# Designing a nanobody against an ArsR family regulator

The target is a DNA-binding transcriptional regulator of the ArsR family, from Actinomycetes.

Target sequence: MTADRAFDALADEVRREILSVLARHGECSAGDIAAKVGRVGRTTVSSHLRVLRTSGVVAERKAGRNRYYSLDSAGPARDALTFLQELFQSSLTELKTTAETTPAEPLPKHSGKAG

Starting nanobody, numbered sequentially along the chain: QVQLVESGGGLVQAGDSLRLSCAASGRTFSKDLMGWFRQALGKEREFVAVISGSGRGTYYTDSVKGRFTISRDNAKNTVYLQMNSLKPEDTAVYYCARLDESYVLYATRPEYYNYWGQGTQVTVSS

All structures and binding outcomes here are computed predictions, not laboratory measurements.

## 1. L33G/L105W

Q: What do L33G in the binder's CDR1 and L105W in its CDR3 do?

A: The pair is predicted to be neutral. W105 keeps target R16 and L84 and trades A99 for L10 and F88, while G33 gives up leucine's contact with target F83. A gain and a loss may cancel. The starting design remains the baseline, which changes only when a mutant outperforms it.

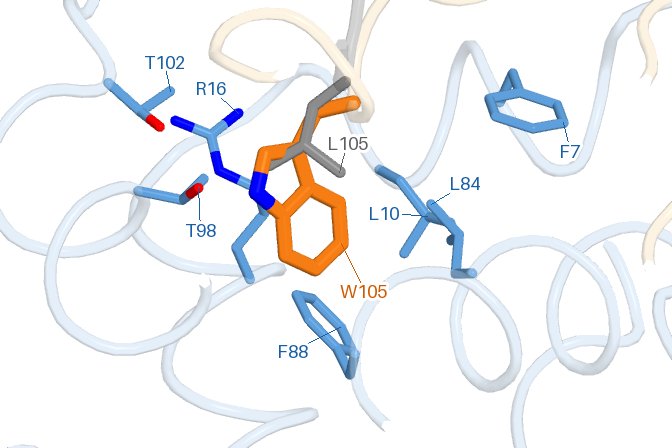
L105W near target L10, R16, L84 and F88, with the old side chain gray, the new one orange and target residues blue. In every panel, a dashed line is a polar contact in that particular model; a bond that most other predictions lack is treated as absent in the text.

## 2. G57A/L105F

Q: How does G57A in CDR2 fare alongside L105F?

A: This mutant comes out far ahead in the prediction and becomes the baseline. Where glycine only grazed the target, A57 rests against its F83, E86 and L87. F105 retains leucine's partners and adds target L10 and L95. Both probably bury more nonpolar surface, though their shares cannot be separated.

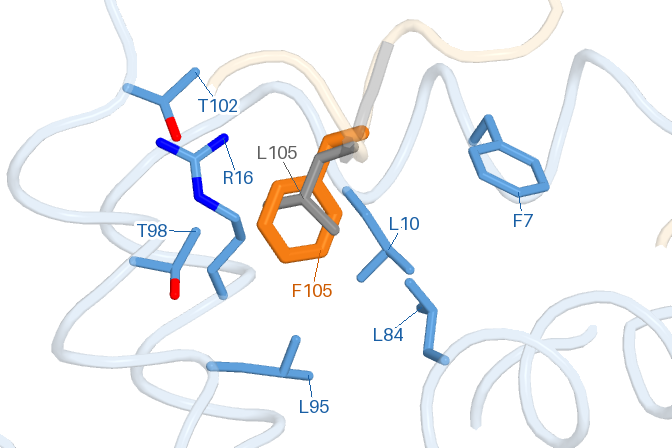
L105F among target L10, R16, L84 and L95.

## 3. N114S

Q: What happens with N114S, late in CDR3?

A: It is expected to make little difference, and N114 stays. Serine loses the packing on target L107 and a backbone hydrogen bond with target H110, suggesting that these contacts with the target's tail count for little.

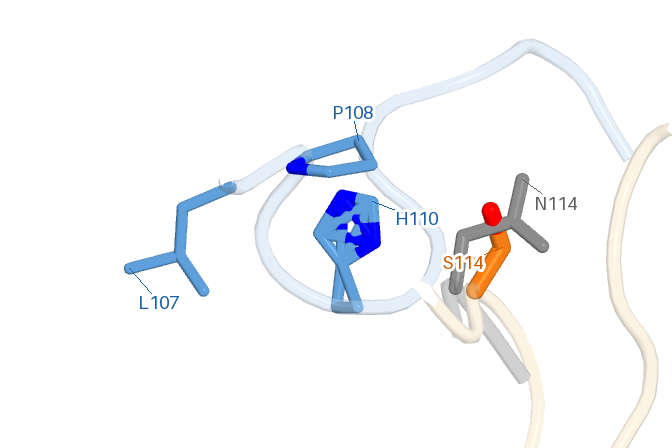
N114S beside target L107, P108 and H110.

## 4. F105A

Q: What is the effect of F105A?

A: It is predicted to be deleterious. Phenylalanine sits among target L10, R16, L84, L95 and A99, whereas alanine only brushes target F7 and L10. A methyl group probably leaves this largely hydrophobic pocket unfilled.

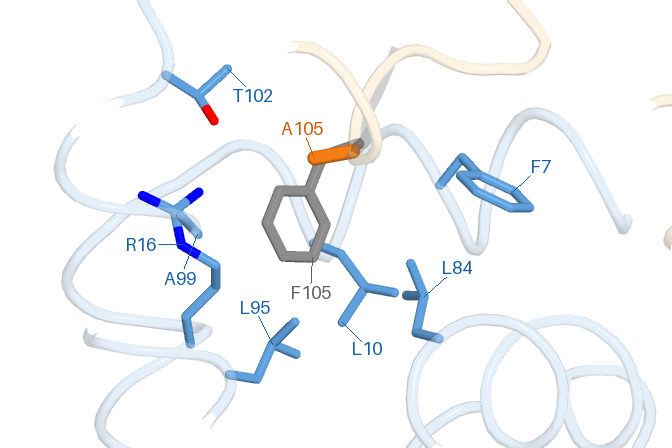
F105A with target F7, L10, R16 and L84.

## 5. Y59Q/V104P

Q: How does Y59Q in CDR2 combine with V104P in CDR3?

A: The mutant falls far behind in the prediction, with no reliable pose. In the baseline, Y59 lies across target A3, F7, D79, A80 and F83, and V104 meets target L87. Glutamine lacks the broad ring and proline constrains the backbone, so either could be responsible.

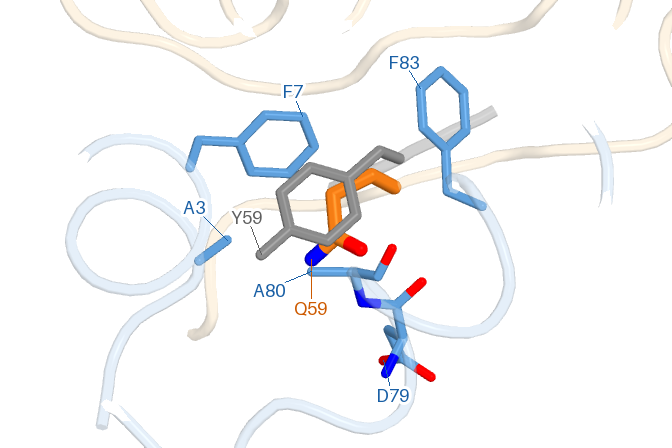
Y59Q with target A3, F7, D79, A80 and F83.

## 6. F105I

Q: What about F105I?

A: It is expected to hurt. Isoleucine makes only glancing contact with target F7, L10, A11 and R16, losing L84, L95 and A99. Hydrophobicity alone seems insufficient without phenylalanine's reach and shape.

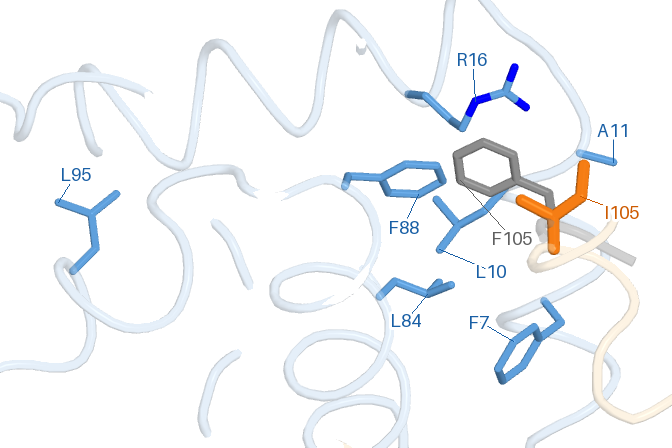
F105I near target F7, L10, A11 and R16.

## 7. V104L/Y113D

Q: What comes of V104L and Y113D, both in CDR3?

A: They are predicted to be strongly deleterious, and the binding mode becomes uncertain. Leucine might crowd the spot where V104 meets target L87. Y113 scarcely reached target K109, but replacing its ring with a charge could unsettle the loop.

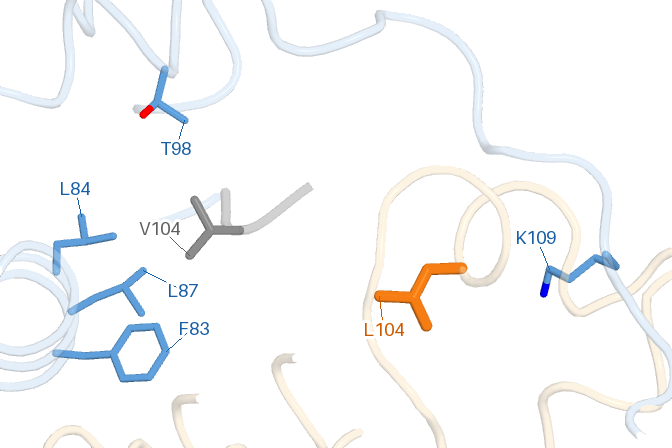
V104L laid onto the earlier pose, near target F83, L84 and L87.

## 8. F105T

Q: How does F105T perform?

A: It comes out behind in the prediction, so F105 stays. Small, polar threonine merely skims target F7 and L10 and, like alanine, appears too short for the pocket.

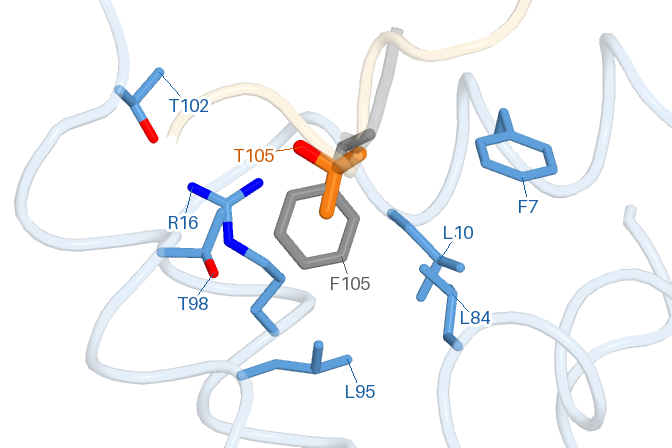
F105T with target F7, L10, R16 and L84.

## 9. A107V/Y113W

Q: What follows from A107V and Y113W in CDR3?

A: Together they are expected to help, and both enter the baseline. V107 turns a faint touch on target F7 into real packing, a suitable job for a larger nonpolar group. W113 forms a backbone hydrogen bond to target K109, and binder Y106 gains a hydrogen bond to target R16. Neither mutation can be credited alone.

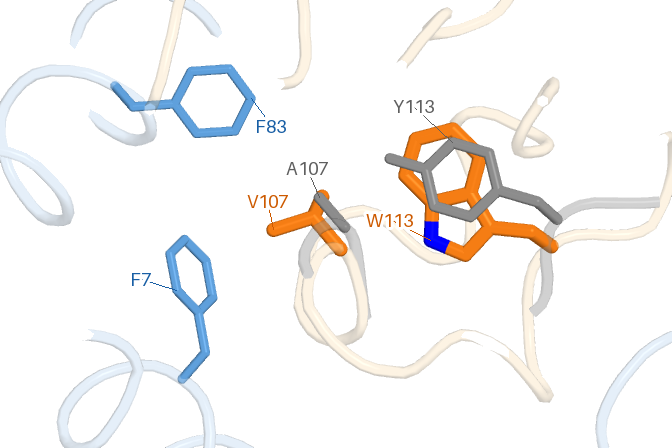
A107V/Y113W, with target F7 and F83 drawn.

## 10. F105M/Y112R

Q: Where does F105M/Y112R land?

A: It lands behind the baseline in the prediction, and the pose shifts. F105 was touching target L10, R16, L19, L84 and T98, while flexible M105 reaches just L10 and L95. R112 loses tyrosine's packing on target P106. Removing either ring could explain the decline.

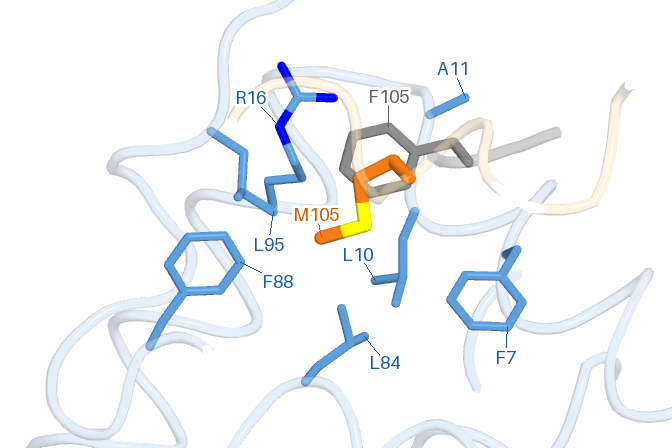
F105M near target L10, R16, L84 and L95.

## 11. L33I/Y59S

Q: What do L33I and Y59S do together?

A: They are expected to hurt badly. I33 contacts target L87 instead of F83. S59 holds only target F7, losing D79, A80, F83 and a hydrogen bond to the A3 backbone. The missing ring is a plausible cause, though not an isolated one.

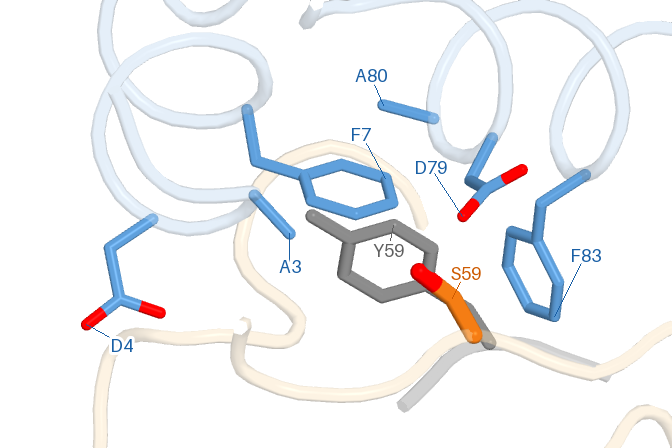
Y59S with target A3, F7, D79, A80 and F83.

## 12. V50W

Q: What does V50W in CDR2 change?

A: It is predicted to be highly deleterious, yielding no dependable complex. Valine already sits against target F83, and there is probably no room for tryptophan's double ring.

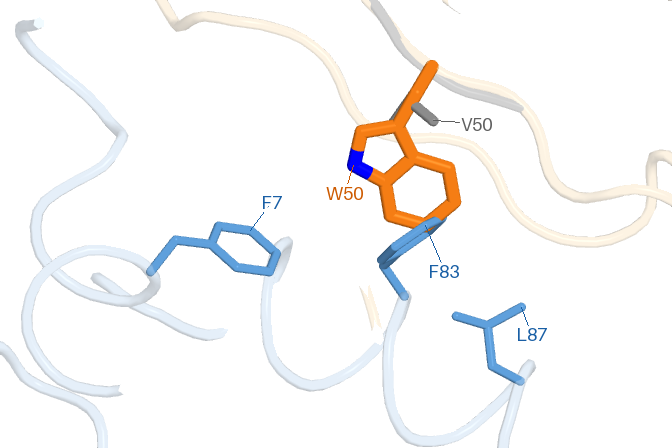
V50W laid onto the earlier pose, near target F7, F83 and L87.

## 13. R56Y/R109P

Q: How does R56Y in CDR2 pair with R109P in CDR3?

A: The pair comes out far behind in the prediction and cannot be placed with confidence. R56 only grazed target E86, but R109 formed a salt bridge with target D8. Proline removes that charge and may distort the loop, although R56Y could also contribute.

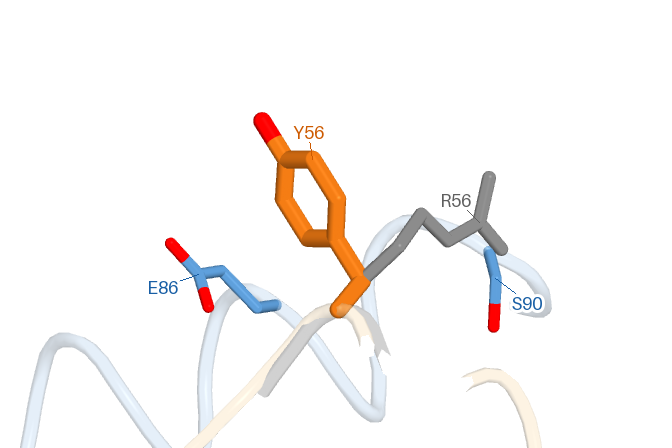
R56Y laid onto the earlier pose, beside target E86 and S90.

## 14. Y103P

Q: What is the result of Y103P in CDR3?

A: It is expected to hurt, and the binder shifts position. Tyrosine lay against target P103, P106 and L107 and hydrogen-bonded to the backbone of target E105. Proline keeps no stable contact, probably because it lacks the reach and restricts the loop.

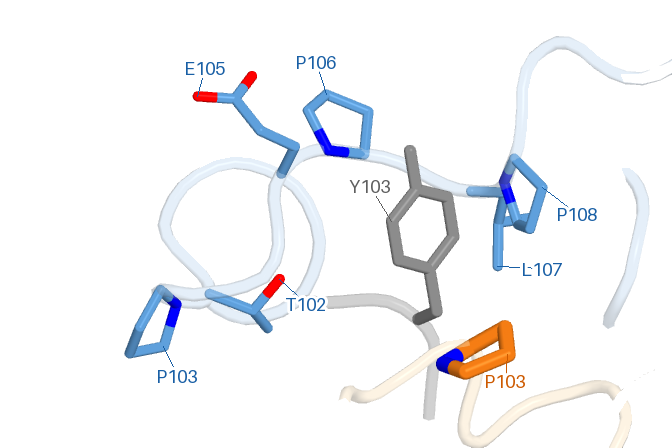
Y103P with target P103, E105, P106 and L107.

## 15. Y103F/F105L

Q: How do Y103F and F105L fare?

A: The prediction puts them far behind the baseline. F103 lacks the hydroxyl and loses both the hydrogen bond to target E105 and contact with target P106. L105 retains only target R16 and L84. These modest substitutions thin two contact patches at once, which may explain the large drop.

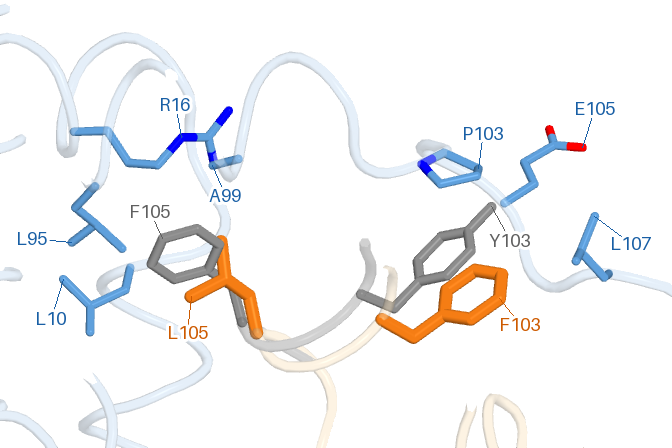
Y103F/F105L with target L10, R16, P103, E105 and L107.

## 16. Y59I/Y103H

Q: What happens with Y59I/Y103H?

A: The combination is predicted to be deleterious, so both tyrosines stay. I59 keeps target F7, A80 and F83 but loses D79 and the bond to A3. H103 keeps target P103 and L107 but loses P106 and the bond to E105. Each seems to cover only part of tyrosine's role.

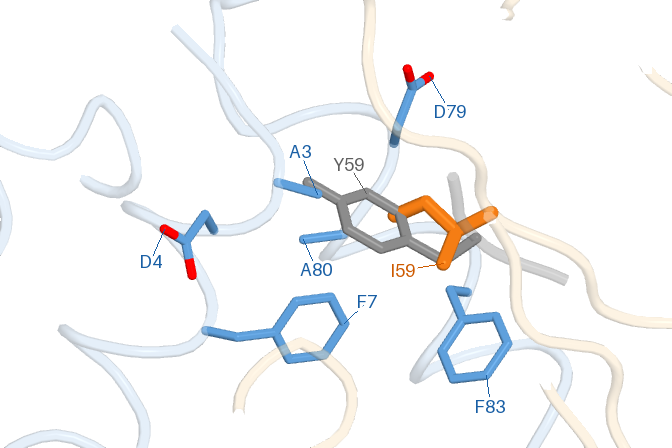
Y59I with target A3, F7, D79, A80 and F83.

## 17. E101M

Q: What does E101M in CDR3 do?

A: It is predicted to be beneficial and joins the baseline. Glutamate had no lasting contact, whereas methionine settles against target L87 and F88. A flexible nonpolar chain likely suits this greasy patch better than a charge does.

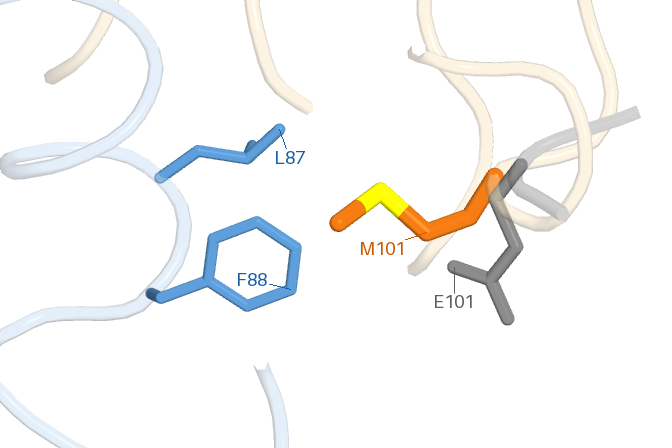
E101M beside target L87 and F88.

## The final design

The best design carries G57A/E101M/L105F/A107V/Y113W. It comes out far ahead of the start in the prediction, with a confidently modelled interface.

Final sequence: QVQLVESGGGLVQAGDSLRLSCAASGRTFSKDLMGWFRQALGKEREFVAVISGSGRATYYTDSVKGRFTISRDNAKNTVYLQMNSLKPEDTAVYYCARLDMSYVFYVTRPEYWNYWGQGTQVTVSS

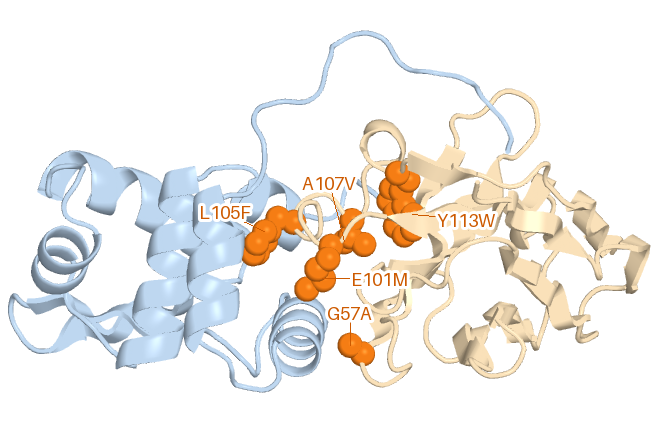
The final complex, with the target pale blue, the binder pale orange and side chains that differ from the start as orange spheres.

## What this target wants from a binder

The predictions favor close nonpolar packing on the target's helices. Binder F105 fills the pocket around target L10, R16, L19 and L84, where alanine, threonine and isoleucine each fall short. Compact binder residues V50, A57 and V104 cover target F83, M101 covers target L87 and F88, and V107 meets target F7.

They also favor keeping tyrosine at binder positions 59 and 103. Y59 spans target F7, D79, A80 and F83, and Y103 lies against the target's tail. Binder K65 and R109 supply positive charges for target D79 and D8, though neither was tested alone.

The modelled outcomes argue against small side chains at binder position 105, tryptophan at 50 and proline at 103. Replacing Y59, V104 or R109 also looks risky, but that evidence comes only from paired mutations.